# A nanobody on the helical face of FliT

A tyrosine sits on a helix of the flagellar protein FliT from Alteromonadales, with two leucines close by and polar and charged side chains all around. This is the surface our nanobody is modelled against. The structures here, and every gain, loss or tie in binding, are computational estimates rather than measurements.

The target sequence: MNQLQAEQKIQSLLLYMAESIEKGNWHKIREADRQLMSLINGIKEASWFTSFEPKLVSLKRDYEKKIQLINAQKEDMSKKMQRHQTDSDGILAYKQLTESIGQ

The starting nanobody: QVQLQESGGGLVQSGGSLRLSCAASRNILRFIRMGWYRQAPGNQRELVASIYAAGFIDYVDSVKGRFTISRDIAENTVYLQMNSLNPEDTAVYYCKGVISRGGEYYHYWGKGTQVTVSS

Modelled complex:
Amino acid sequence: MNQLQAEQKIQSLLLYMAESIEKGNWHKIREADRQLMSLINGIKEASWFTSFEPKLVSLKRDYEKKIQLINAQKEDMSKKMQRHQTDSDGILAYKQLTESIGQ
Amino acid sequence: QVQLQESGGGLVQSGGSLRLSCAASRNILRFIRMGWYRQAPGNQRELVASIYAAGFIDYVDSVKGRFTISRDIAENTVYLQMNSLNPEDTAVYYCKGVISRGGEYYHYWGKGTQVTVSS
């Protein structure tokens, strides 16, 4: 896998996760998180990884911004319905993603 | 310049099959998602199927088990195999690609190909 292919797969996983979070599909979030962790661990051995790290920081920042917008929308819907069911696994998956990219 | 070109549309009888192709002007690995949309007269354009660069595939419920999205990276082409067609599948089918650049998503559409399913 070269650097371009890795970037495109990471971006694709992040898009899929954001859409799955928006829809509340926790199975898809968990699967995508697992694949993202595996991909990042696999590319750490690449000769180009050190030069790629600034891009990972940028991707993390963009992703966090998107997730904040999605969470704001979900909070608004929850208040309108006055019932809220928070999936703790989704919160954990999000935290693991940000720690993996930032670390 | 990103260009998407659909082909394979046409007239087919109910119960028949068609295979749509979407040829891309650049490496399809540049797209973080590609997919097929359709629009029947008087309706909004709807998602039919998506394929993600990471390998995930989604379908709208009405085509599950009948349609299959696939890609050929070497040919820079995405396919939609449509089986067990019925008149409700009649629409213009559009290929779509999504590229992420500078933290923004850019959406590219083909010109569309007509699929007509007769009873």

Numbering runs sequentially along each chain, not by an antibody scheme. Each variant is compared with the parent sequence, meaning the best design so far.

## CDR2 and the surface around the target's Tyr16

We begin with Phe56Trp. The binder's Phe56 rests against the target's Leu13, Tyr16, Glu31, Ala32 and Gln35. Assuming the binder acquires this mutation, the complex is predicted to be far less stable. No reliable pose emerges, perhaps because tryptophan's double ring is too bulky for this space.

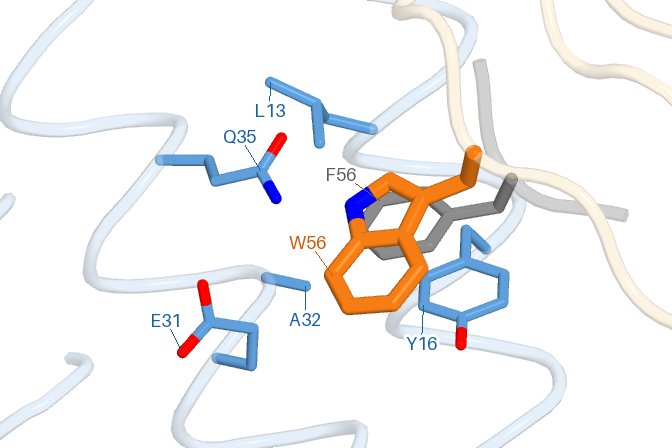
Phe56Trp near the target's Leu13, Tyr16 and Gln35, with the old side chain gray, the new one orange and target residues blue. The close-ups each come from a single predicted structure, whose polar contacts are dashed; the text goes by what most predictions agree on, which may be fewer bonds.

Let's talk about Phe56Leu/Asp58Tyr/Tyr105Arg. Besides Phe56, this replaces Asp58, which forms a salt bridge with the target's Lys28, and Tyr105, which lies against its Leu15 and Lys66. The combination badly hurts predicted binding, and the placement becomes uncertain. Losing a salt bridge and putting arginine near a lysine could both contribute.

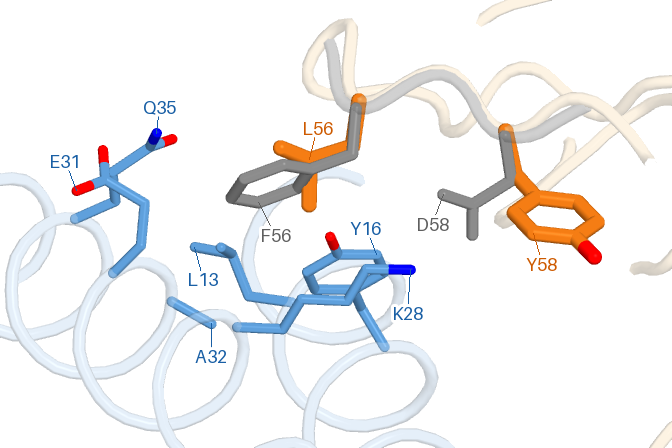
Phe56Leu/Asp58Tyr laid onto the parent's pose, near the target's Tyr16 and Lys28.

In Asp58Glu/Val98Glu/Ser100Lys, Asp58 again starts out paired with Lys28, Val98 has no lasting target contact, and Ser100 hydrogen-bonds to the target's Gln11. Following these mutations, computed binding is greatly reduced, with no trustworthy pose. Glutamate preserves the charge at 58, so the two new charges in CDR3 are plausible suspects, though neither is tested alone.

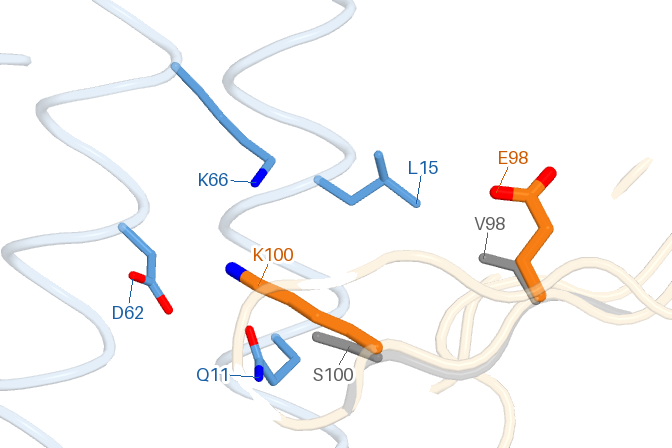
Ser100Lys/Val98Glu laid onto the parent's pose, with the target's Gln11, Leu15, Asp62 and Lys66.

Tyr52Phe/Phe56Leu/Gly103Ala alters both CDR2 rings and a glycine that grazes the target's Asp62. The binder's Tyr52 leans on Leu15 and Tyr16 and hydrogen-bonds to Glu19. Should these mutations be adopted, the target is expected to be held about equally tightly, so the parent stays. Phe52 gives up the hydrogen bond but adds contact with Ser12, Leu56 keeps Tyr16, Glu31 and Gln35, and Ala103 still grazes Asp62. Neither the hydroxyl at 52 nor the ring at 56 seems indispensable, although gains and losses may cancel.

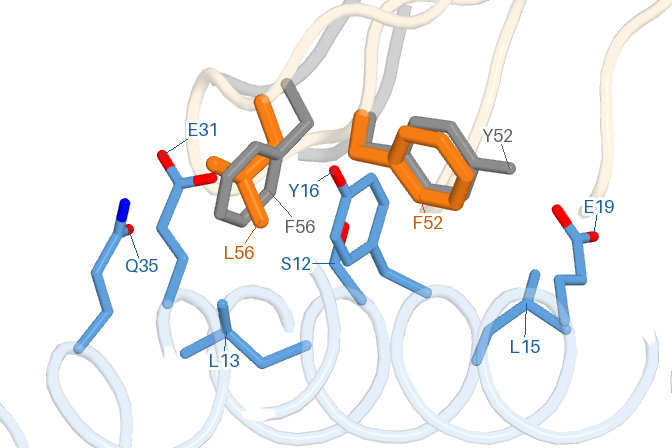
Phe56Leu/Tyr52Phe beside the target's Leu13, Leu15, Tyr16 and Glu19.

## Along the helix from Leu4 to Leu15

Leu29Phe/Met34Thr/Glu104Ile changes a leucine that only brushes the target's Gln5 and Gln8, plus two residues with no steady contact. With these applied, predicted binding is enhanced, and the variant becomes the parent sequence. Phe29 settles against Leu4, Gln5 and Gln8, while the binder's Ile32 lets go of Gln8. The ring's broader surface may be helping, but Thr34 and Ile104, still out of contact, could act indirectly.

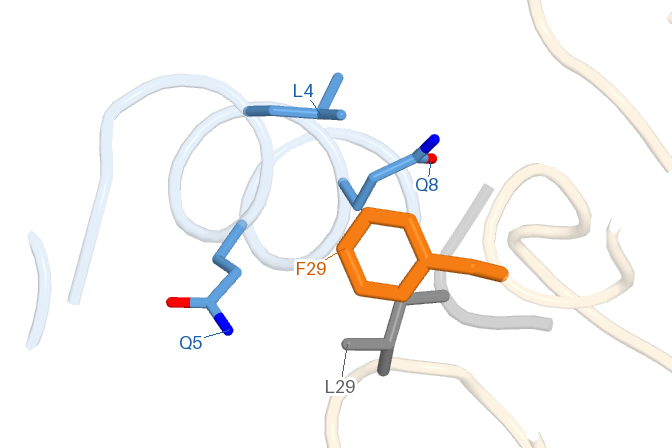
Leu29Phe with the target's Leu4, Gln5 and Gln8.

Now take Tyr105Arg alone, where the parent's tyrosine rests on the target's Leu15. Assuming the binder acquires it, the modelled complex is less stable. Arg105 still reaches Leu15, and Ile32 regains Gln8, so the contacts explain little. A flexible, charged chain may suit a spot between leucine and Lys66 less well than a ring does.

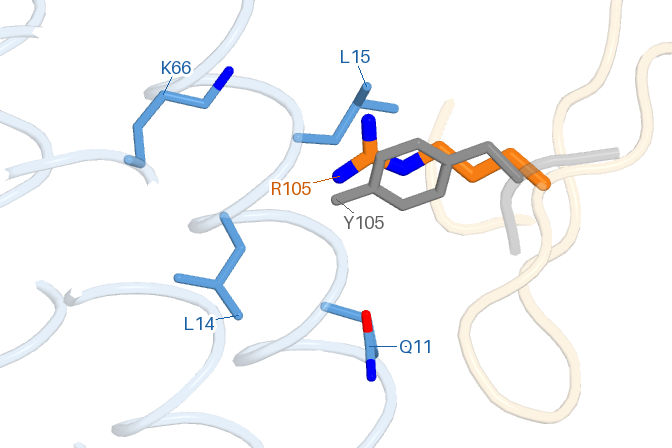
Tyr105Arg near the target's Gln11, Leu15 and Lys66.

Consider Arg30His/Ala53Arg/Asp58Asn. The binder's Arg30 skims Gln8, the Ala53 backbone hydrogen-bonds to Ser12, and Asp58 pairs with Lys28. The combination hurts predicted binding and leaves the pose in doubt. Arginine may crowd the helix where alanine fits, and neutral asparagine cannot form a salt bridge.

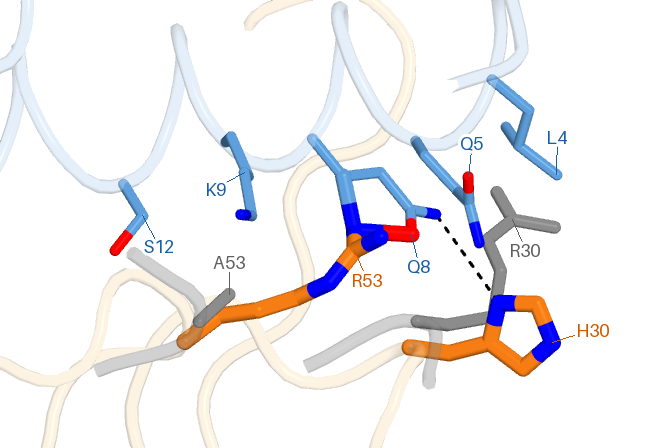
Ala53Arg/Arg30His beside the target's Gln8, Lys9 and Ser12.

Ile32Val trims one carbon from a binder residue that touches Gln11, Ser12 and Leu15 and makes a backbone hydrogen bond to Ser12. Following the mutation, computed binding is reduced. Valine keeps Ser12 and picks up Gln8, but loses Gln11 and Leu15. That extra carbon probably supplies the reach for hydrophobic packing against the leucine.

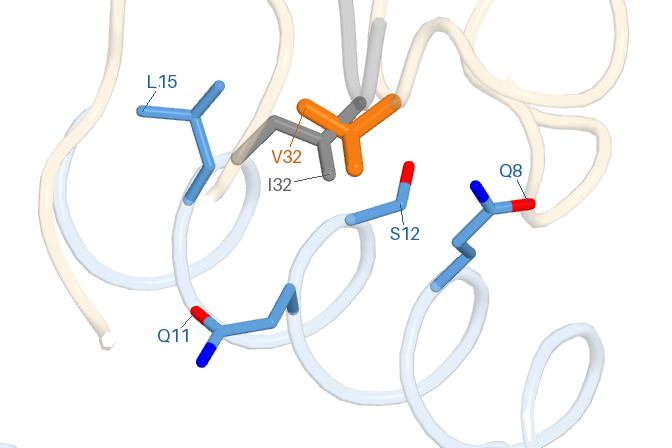
Ile32Val with the target's Gln8, Gln11, Ser12 and Leu15.

Arg30Thr replaces an arginine that hardly meets the target's Gln8. Should it be adopted, the target is expected to be held more weakly. No dependable pose results, and so faint a contact does not explain why. Threonine's branched side chain might alter the shape of CDR1.

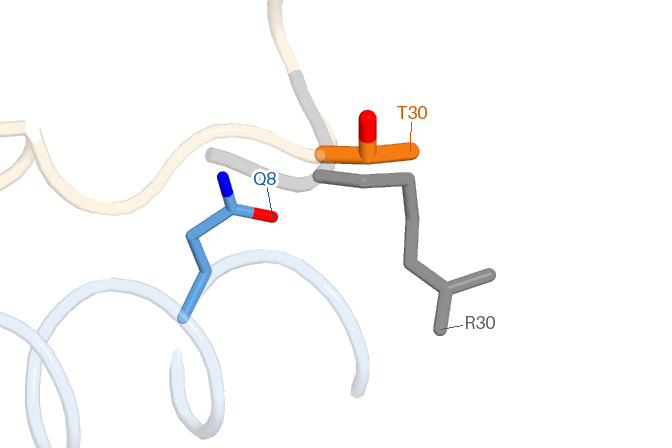
Arg30Thr next to the target's Gln8.

Arg30Thr/Ala53Asn/Tyr105Asp combines that mutation with changes at the binder residues meeting Ser12 and Leu15. With all three applied, predicted binding is sharply reduced and the placement is unresolved. Thr30 is already unfavorable alone, and trading a ring for a short acid beside leucine plausibly adds to the cost.

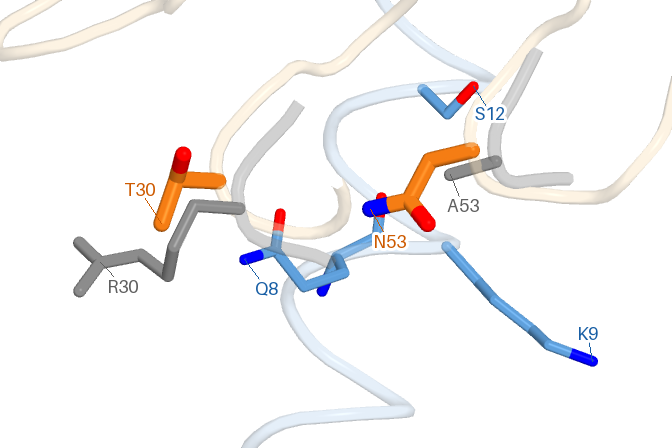
Ala53Asn/Arg30Thr laid onto the parent's pose, near the target's Gln8, Lys9 and Ser12.

Ile32Phe puts a ring where isoleucine meets Gln11, Ser12 and Leu15. Assuming the binder acquires it, the computed complex is far less stable, with no convincing pose. Taken with the valine result, this suggests a snug space where size and shape matter as much as hydrophobicity.

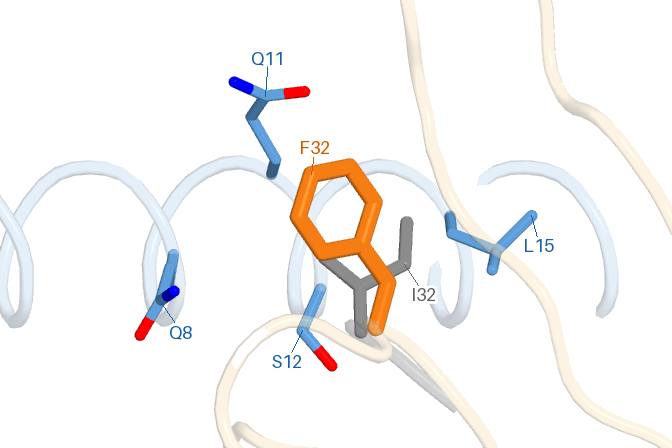
Ile32Phe among the target's Gln8, Gln11, Ser12 and Leu15.

Let's look at Arg30Asp/Ile57Thr/Val98Leu. In the parent, Arg30 and Val98 only brush Gln8 and Leu15, respectively, and Ile57 has no steady contact. The set helps predicted binding and is carried forward. Asp30 makes a backbone hydrogen bond to Gln8, Thr57 grazes Tyr16, and Leu98 remains at the edge of Leu15. The binder's Phe29 shifts from Leu4, Gln5 and Gln8 to Lys9, which Ala54 also reaches, and Tyr52 gains Ser12. A reseating of the loops may be responsible, perhaps aided by an acid near Lys9, but no single mutation can claim the credit.

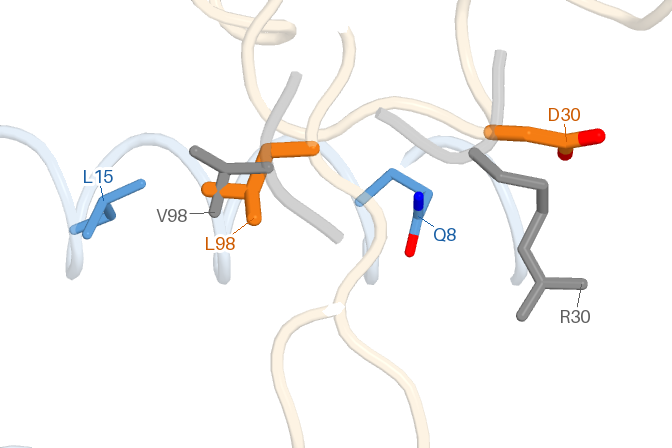
Arg30Asp/Val98Leu with the target's Gln8 and Leu15.

## Leu15, Tyr16 and their charged neighbors

Tyr105Trp replaces a tyrosine that now hydrogen-bonds to the target's Lys66. Following this mutation, modelled binding is greatly reduced. Trp105 lies against Leu15 without that bond, and the binder's Tyr52 loses Ser12. Since arginine also falls short here, tyrosine's particular pairing of a modest ring and a hydroxyl seems to matter.

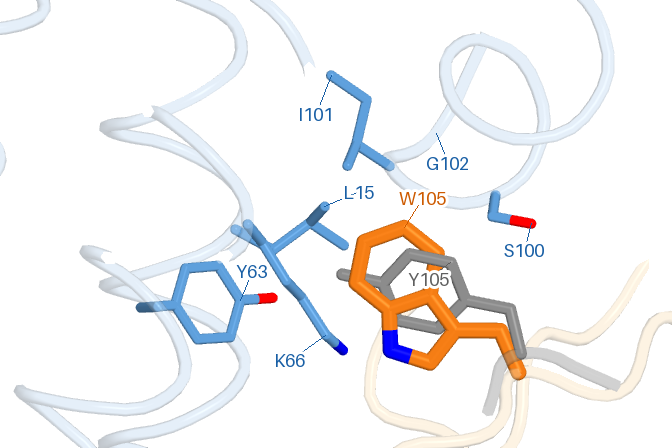
Tyr105Trp, with the old binder laid onto the new pose, near the target's Leu15, Tyr63 and Lys66.

In Ile32Ser/Arg33Ile/Ala53Ser, the outgoing Ile32 touches Gln8, Ser12 and Leu15, Arg33 forms a salt bridge with Glu19, and Ala53 skims Gln8, Lys9 and Ser12. Should these mutations be adopted, the predicted hold is far weaker, and no reliable pose is found. Giving up hydrophobic packing and a charge pair together is a likely reason.

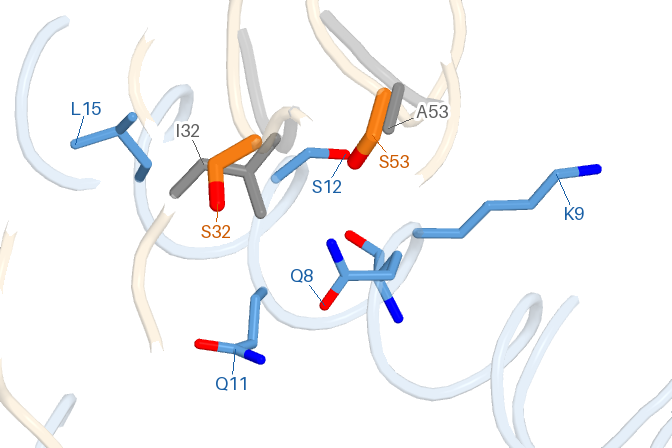
Ile32Ser/Ala53Ser laid onto the parent's pose, with the target's Gln8, Ser12 and Leu15.

Tyr52Leu/Ala53Ser/Asp58Met also changes the lightly touching Ala53. Here Tyr52 covers Ser12, Leu15 and Tyr16 and bonds to Glu19, while Asp58 pairs with both Lys23 and Lys28. With these applied, expected binding is much reduced and the pose is uncertain. Leucine lacks the flat face that Phe52 retained, and methionine offers the lysines no charge, so either could contribute.

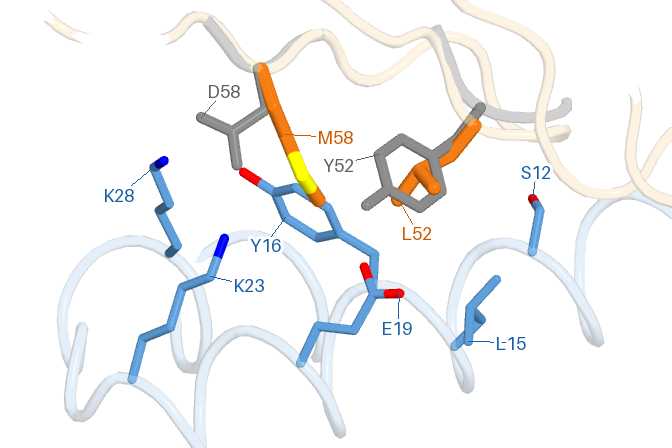
Tyr52Leu/Asp58Met laid onto the parent's pose, near the target's Tyr16, Glu19, Lys23 and Lys28.

Phe56Ile returns to the ring lying against Leu13, Tyr16, Glu31, Ala32 and Gln35. Assuming the binder acquires it, the complex is predicted to be more stable, and the mutation is kept. Ile56 touches only Leu13, Tyr16 and Gln35. Elsewhere, Ala53 settles onto Gln8 and Tyr105 onto Leu15, while Asp58 loses Lys23. A compact side chain may let the loops seat better, consistent with tryptophan's poor showing and leucine's tolerance in one combination.

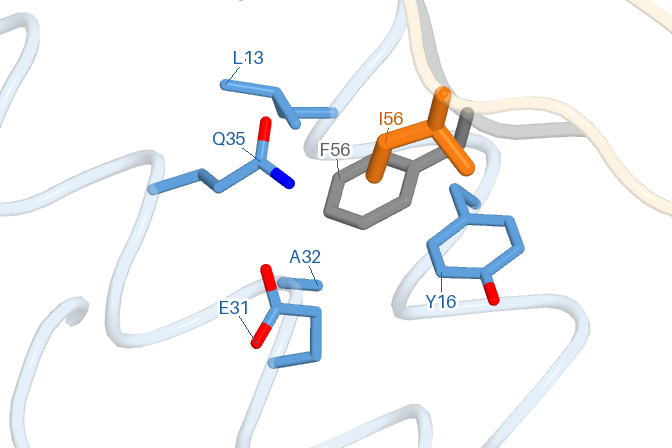
Phe56Ile with the target's Leu13, Tyr16, Glu31, Ala32 and Gln35.

## The whole interface

The best design carries Leu29Phe/Arg30Asp/Met34Thr/Phe56Ile/Ile57Thr/Val98Leu/Glu104Ile. Its predicted binding is far better than the starting nanobody's, and its interface is modelled with confidence.

Its sequence: QVQLQESGGGLVQSGGSLRLSCAASRNIFDFIRTGWYRQAPGNQRELVASIYAAGITDYVDSVKGRFTISRDIAENTVYLQMNSLNPEDTAVYYCKGLISRGGIYYHYWGKGTQVTVSS

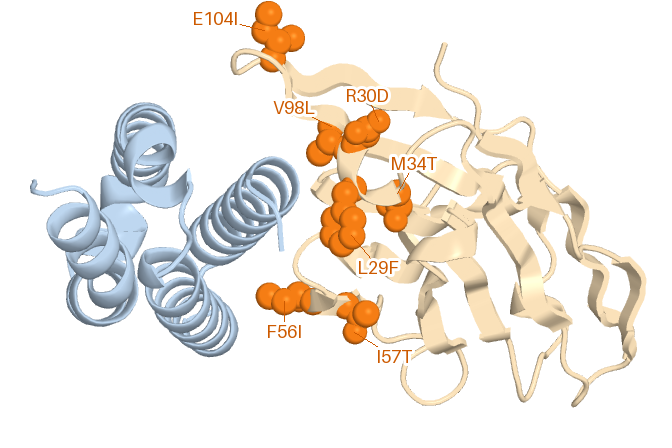
The final complex, with the target pale blue, the binder pale orange and side chains that differ from the start as orange spheres.

The predictions favor closely fitted hydrophobic packing at the center: isoleucine at binder position 32 against the target's Ser12 and Leu15, an aromatic ring at 52 over Leu15 and Tyr16, and isoleucine at 56 against Leu13, Tyr16 and Gln35. Small alanines at 53 and 54 lie close to the helix. Phe29 and Asp30 both make backbone hydrogen bonds to Gln8, though each arrived with other mutations.

Around that center, the favored design keeps its polar partners: Arg33 with the target's Glu19, Asp58 with Lys28, Ser100 with Gln11 and Tyr105 with Lys66. Of these, only Tyr105 is tested alone.

The predictions argue against tryptophan at 56 or 105, arginine at 105, valine or phenylalanine at 32, and threonine at 30. Less directly, they discourage enlarging Ala53 or removing the salt bridges. On this surface, a well-fitted side chain appears to count for more than a large one.